Researcher: The target is a TIGR02444 family protein from an unclassified Variovorax, possibly just one domain of it.

Target sequence: MSRRAEPGPSYDSLVAYAFETYGRAGVAGSCVLLQDRLGVDVVVLLYAMYLARRCHVILDDEALQASDARVVNWRREVIAPLRSLRRRIGSVPGVSQTVLSPTRQRIKEAELSAEVAAFALLFREEDGDLGQGDRATAAPLVSRVARFYGSQSGNVMTLRDANVKEAITRLTAELRA

Starting minibinder: DLEKLAEEAPEELADEFKEAFDDDDDISLSTLAKIFRKFRKFLADNAAASGDGSSPEEISVEAFRAAKKMLKELSQ

Folding the sequences together gives this model.
Amino acid sequence: MSRRAEPGPSYDSLVAYAFETYGRAGVAGSCVLLQDRLGVDVVVLLYAMYLARRCHVILDDEALQASDARVVNWRREVIAPLRSLRRRIGSVPGVSQTVLSPTRQRIKEAELSAEVAAFALLFREEDGDLGQGDRATAAPLVSRVARFYGSQSGNVMTLRDANVKEAITRLTAELRA
Amino acid sequence: DLEKLAEEAPEELADEFKEAFDDDDDISLSTLAKIFRKFRKFLADNAAASGDGSSPEEISVEAFRAAKKMLKELSQ
Repeated sequence: MSRRAEPGPSYDSLVAYAFETYGRAGVAGSCVLLQDRLGVDVVVLLYAMYLARRCHVILDDEALQASDARVVNWRREVIAPLRSLRRRIGSVPGVSQTVLSPTRQRIKEAELSAEVAAFALLFREEDGDLGQGDRATAAPLVSRVARFYGSQSGNVMTLRDANVKEAITRLTAELRA
Repeated sequence: DLEKLAEEAPEELADEFKEAFDDDDDISLSTLAKIFRKFRKFLADNAAASGDGSSPEEISVEAFRAAKKMLKELSQ
């Protein structure tokens, strides 16, 4: 009968993959741990996993750096400040939660919108054509991403921690067919 | 068809959307994943009931588009 090909790489398929994967048991917790301990950008991590799982493309160190470069300014100048503001607004002295809550909600909405926009800034259709990776090379992908951000944040020694290793193992399991 | 279900989903899931959004103290991706899961389940269940032959990937893409539409309405 007719063959059903997977949709080609697209922004919508990337974000759908990311949300679906992030919602699976243990994935969100593992991503947050890598973010907190190593400074991993979870959007970039999910993009790398998407390319591996849906496009069979394994980003090497240079391609990973190029991908991060597309979103690092957005992360630094927009997402991080919105997140910081959302977290701080609950402690503004002399202002009741009845007054603060509606404003905090709008900031949270802006932060969510900015996270979705980060996928748009990161996505390049051409990355799906970088040539097929060896399936054996997919195993170290999450570790490579963790090390990339860990070395930038000065936290590479944290890769030794058992819970960090467990998080990397959990996320690597999402790459297996 | 799947597109019509996706257009109905924001209204059908407005309460669930609000619940997921209000309950999540820390964050954007976790909140989005919860919302996406609700939209995807709605589309998958109703597509199956109507005999729609959409693939799991097509359902996921339409769930994202529906959730994105609701996020735009929220930020008006």

Modeller: All structures and binding effects here are computed rather than measured, so they may be mistaken.

Researcher: In the binder's third helix, L32 rests against the target's F19 and L112. What does L32→G do?

Modeller: Predicted affinity increases, and this variant becomes the incumbent. Glycine only grazes those two residues. Elsewhere, the binder's D25 gains a salt bridge and its T31 a hydrogen bond, both with target K108, while its S28 loses a side-chain hydrogen bond to target E115. Removing a hydrophobic side chain usually costs binding, so the benefit may be indirect: less bulk could let the helix settle closer to K108.

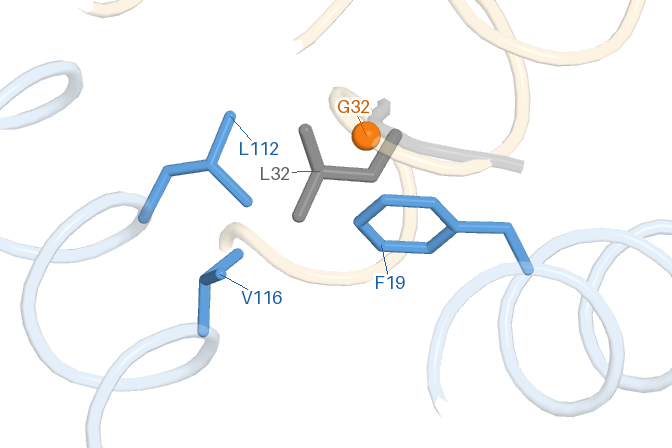
L32→G beside target F19, L112 and V116, with the old side chain in gray, the new one in orange and target residues in blue. Throughout, dashed lines are the polar contacts of just the one model drawn; some don't hold up in repeat predictions, and the text doesn't count them.

Researcher: S30, in the same helix, makes only glancing contact with target Y22 and A28. How does S30→D fare?

Modeller: It is far inferior by the score, and we keep serine. No reliable bound arrangement emerges, so there are no new contacts to inspect. Aspartate is larger and charged, and it may be costly to strip of water beside an aromatic ring and a methyl group. A lightly touching position is not necessarily free to change.

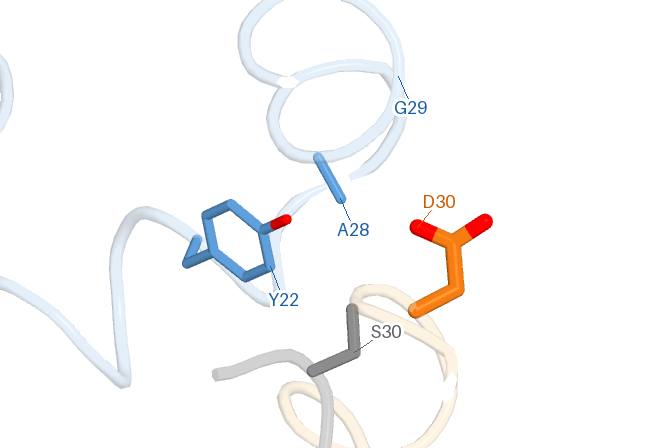
S30→D laid onto the earlier design's pose, with target Y22, A28 and G29.

Researcher: What about S75→A? That serine is near the end of the binder's fourth helix and has no lasting contact with the target.

Modeller: The swap is predicted to be harmless but brings no gain, so it is not carried forward. Alanine also stays clear of the target, which probably explains the indifference. Binder A33 loses its packing against target Y22, with no evident cost.

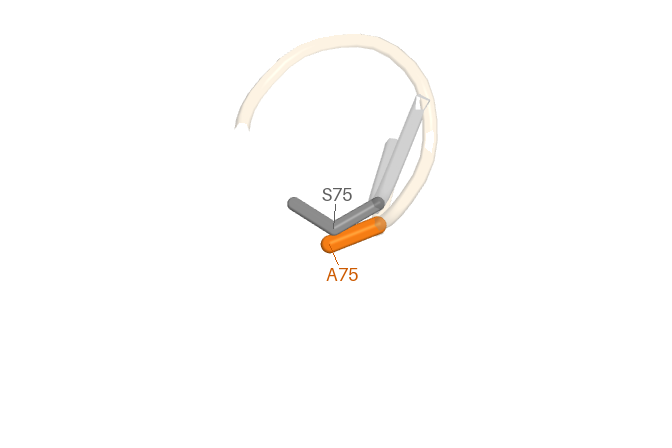
S75→A, with no target residue close enough to be drawn.

Researcher: L71, also in the fourth helix, leans on target L112. What happens with L71→F?

Modeller: Predicted affinity is essentially unchanged, and the incumbent stays. Phenylalanine lies against target E109 instead, and binder A33 again loses contact with target Y22. The position seems able to hold a larger hydrophobic group, which trades one contact for another.

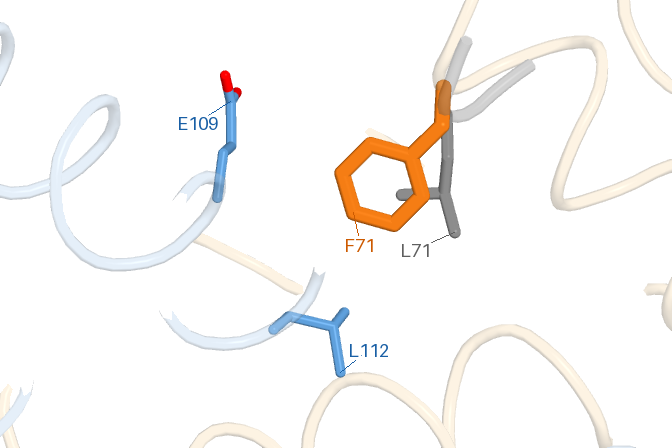
L71→F with target E109 and L112.

Researcher: In the incumbent, S28 of the third helix hydrogen-bonds to target E111 and sits against both E111 and L112. How does S28→H compare?

Modeller: Histidine is expected to hurt badly and is discarded. The binder no longer has a dependable placement on the target. Serine probably fits because it offers a hydrogen-bonding hydroxyl in very little space. An imidazole ring can also hydrogen-bond, but it needs much more room and a different geometry.

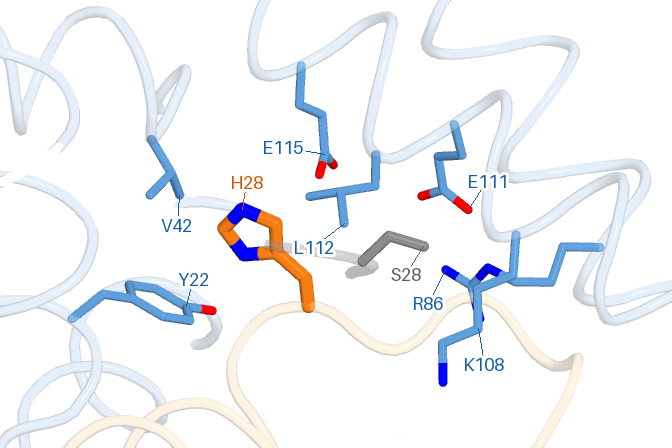
S28→H laid onto the earlier design's pose, with target Y22, V42, R86, K108, E111, L112 and E115.

Researcher: F21, in the binder's second helix, lies across target Q105, K108, E109 and L112. What is the result of F21→T?

Modeller: This variant is inferior by the score, so phenylalanine remains. Threonine merely brushes target Q105 and K108. The binder also loses the hydrogen bonds from S28 to target E111 and from T31 to target K108, along with A33's contact with target Y22. Although much of this patch is polar, its long side chains have hydrocarbon stems, which threonine is probably too short and too polar to cover.

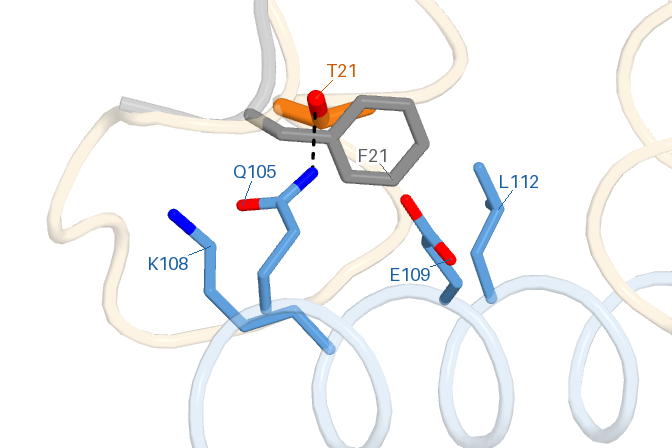
F21→T with target Q105, K108, E109 and L112.

Researcher: Back in the third helix, F36 packs against target A16, F19 and E20. What does F36→S give?

Modeller: Predicted affinity decreases sharply, and the swap is dropped. The complex has no trustworthy geometry. The ring spans neighbouring turns of a target helix, and serine presumably leaves most of that surface uncovered.

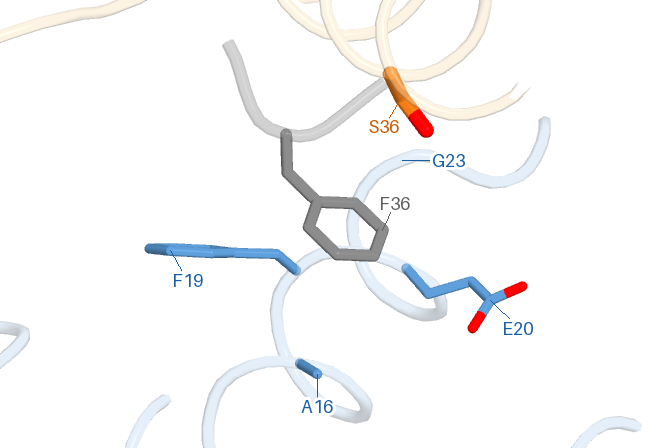
F36→S laid onto the earlier design's pose, with target A16, F19, E20 and G23.

Researcher: D23, in the loop between the binder's second and third helices, has a backbone hydrogen bond with target K108. What about D23→K?

Modeller: By the score the two are about level, so the incumbent keeps aspartate. Lysine makes the same backbone hydrogen bond. That contact does not use the binder's side chain, which is probably why even a charge reversal is tolerated.

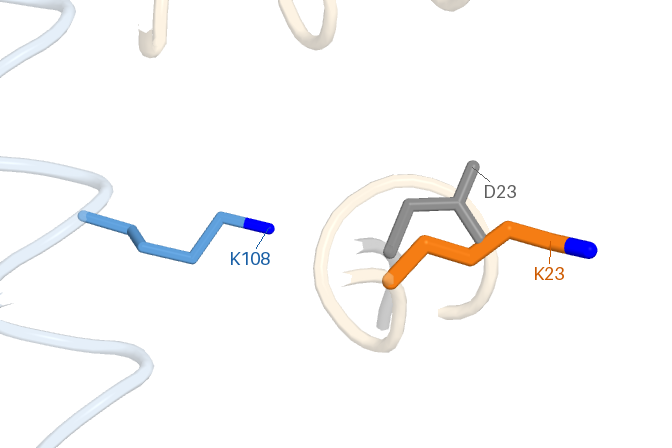
D23→K with target K108.

Researcher: Return to binder L71 and its contact with target L112. How does L71→K do?

Modeller: It is predicted to be very harmful, and leucine stays. No convincing binding pose is found. Since leucine and phenylalanine both work here, the position appears to need hydrophobic character more than a particular shape. Lysine may put a charge where water cannot easily reach it, or disturb the binder's own packing.

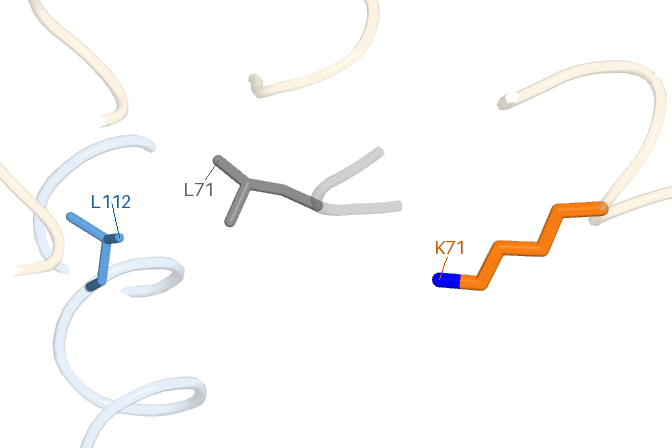
L71→K laid onto the earlier design's pose, with target L112.

Researcher: And S28→V, replacing the serine that touches target L112 and hydrogen-bonds to target E111?

Modeller: There is a large decrease in predicted affinity, so this is not adopted. As with histidine, the binder's placement becomes uncertain. Valine has no hydroxyl, and its branch adds bulk right next to the backbone. Together the two variants suggest a tight site that suits a small polar residue.

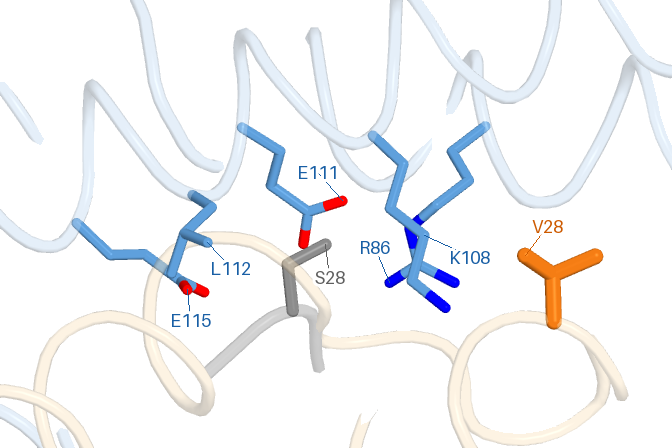
S28→V laid onto the earlier design's pose, with target R86, K108, E111, L112 and E115.

Researcher: Consider F21→L, at the ring that covers target Q105, K108, E109 and L112.

Modeller: Leucine is predicted to be helpful, and the incumbent now carries L32→G/F21→L. L21 gives up target L112, keeps the other packing partners and makes a backbone hydrogen bond with target R104. Its neighbours engage too: binder A20 forms a backbone hydrogen bond with target K108, and binder D22 hydrogen-bonds to target S101 and Q105. Leucine may supply the nonpolar cover that threonine lacks, while being compact enough to let this stretch of the binder draw closer.

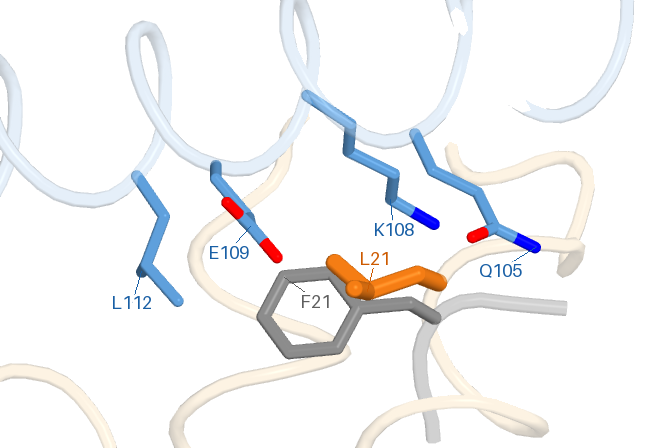
F21→L with target Q105, K108, E109 and L112.

Researcher: In the binder's loop, D26 touches target V32 and has backbone hydrogen bonds with target R86 and R87. What comes of D26→L?

Modeller: The variant is much inferior by the score and is set aside. Leucine holds no persistent contact with the target. Binder L21 stops packing against target Q105 and K108, and binder A20 loses its bond to K108. New contacts appear, from binder L21's backbone to target K108, binder L29 to target V42 and binder E58 to target R4, but they do not compensate. Aspartate may hold the loop in shape, and its negative charge suits the nearby arginines. Unlike at position 23, the backbone contacts here seem to depend on the side chain.

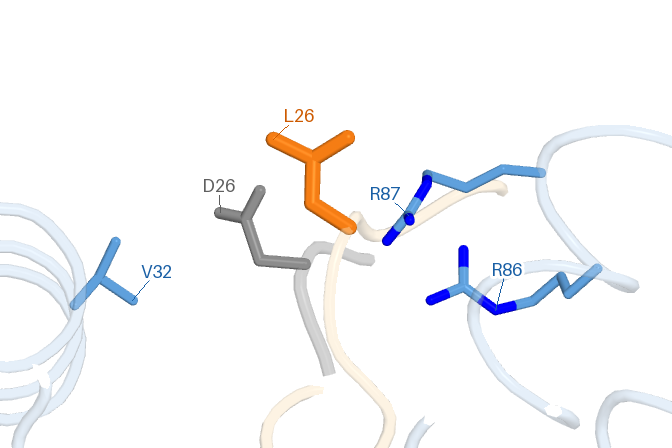
D26→L with target V32, R86 and R87.

Researcher: The incumbent's L21 packs against target Q105, K108 and E109, with a backbone hydrogen bond to target R104. How does L21→Q compare?

Modeller: Glutamine is expected to hurt considerably, so we stay with leucine. Q21 hydrogen-bonds to target E109 and makes a backbone hydrogen bond with target K108, but the packing disappears. So do the bonds from binder A20 to target K108 and from binder D22 to target S101 and Q105. With phenylalanine, threonine and leucine for comparison, the likely lesson is that nonpolar cover matters more here than an added hydrogen bond.

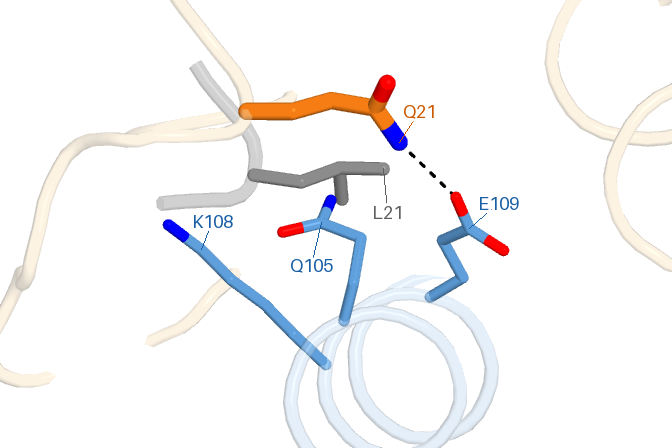
L21→Q with target Q105, K108 and E109.

Researcher: What does F36→H do to the binder ring that sits on target A16, F19 and E20?

Modeller: The variant is superior by the score and takes over as the incumbent. Histidine packs against the same residues, while binder R40 goes from a salt bridge with target E20 to simple packing against it. The contacts do not clearly explain the gain. Histidine retains the flat ring that serine lacks, and its greater polarity may suit a spot bordered by glutamate.

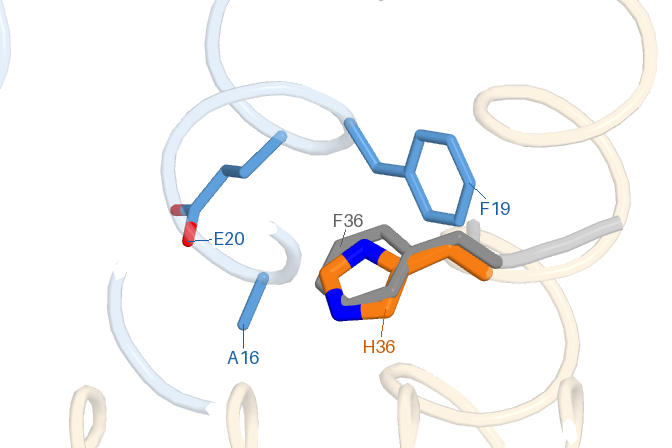
F36→H with target A16, F19 and E20.

Researcher: E57, in the binder's fourth helix, touches target P7 and R54 and lies close to the like-charged target E6. What is the effect of E57→K?

Modeller: The swap is predicted to be strongly harmful, and glutamate is retained. The bound arrangement becomes too uncertain to read. Lysine might relieve repulsion from target E6, but it would bring a positive charge next to target R54, which may matter more. A charge has to be judged against all its neighbours.

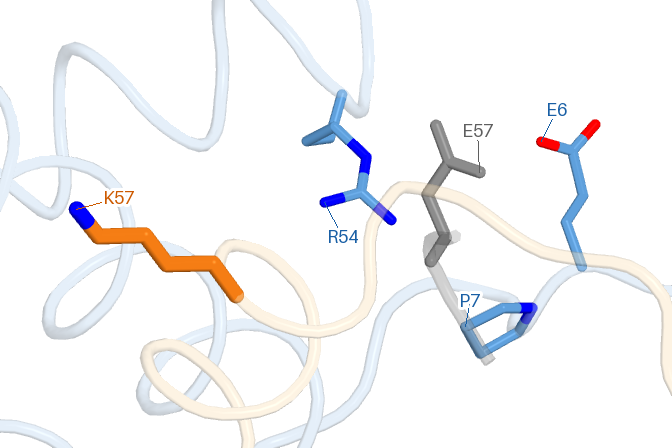
E57→K laid onto the earlier design's pose, with target E6, P7 and R54.

Researcher: Which design is best overall?

Modeller: The one carrying L32→G/F21→L/F36→H. It is far superior to the start by the score, and its interface is predicted with confidence.

Final sequence: DLEKLAEEAPEELADEFKEALDDDDDISLSTGAKIHRKFRKFLADNAAASGDGSSPEEISVEAFRAAKKMLKELSQ

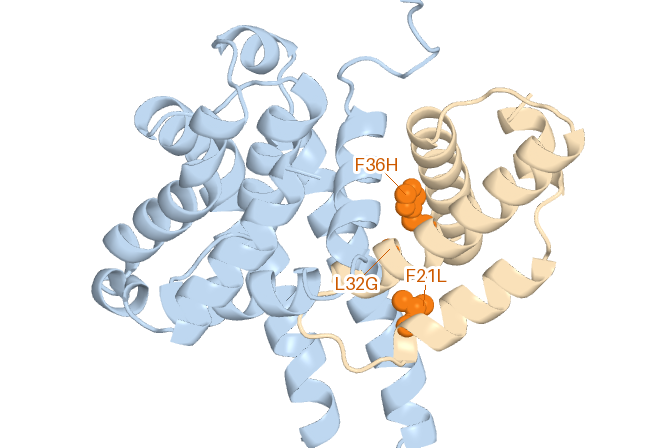
The whole final complex, with the target in pale blue, the binder in pale orange and the side chains that differ from the start as orange spheres.

Researcher: So what does this target want from a binder?

Modeller: The predictions favor covering two helical surfaces and joining them with a well-placed loop. Along the target's Q105 to L112 stretch, they favor a medium-sized hydrophobic side chain at binder position 21, where leucine does best, and a small hydroxyl-bearing one at 28. Target K108 is a hub for polar contacts from binder A20, D23, D25 and T31. Near target L112, binder position 71 should stay hydrophobic, and glycine is preferred to leucine at 32.

On the target's A16, F19 and E20 surface, the predictions favor a ring at binder position 36, with histidine ahead of phenylalanine. Binder V61, F64 and R65 extend that interface around target D12, though no variant tests them. Acidic residues are favored near target arginines, with binder D26 by R86 and R87, and binder E57 by R54.

The binder swaps tried at 23 and 75 make little difference. What the predictions advise against is a polar side chain at 21, added bulk at 28, aspartate at 30, loss of the ring at 36, leucine at 26, and lysine at 57 or 71.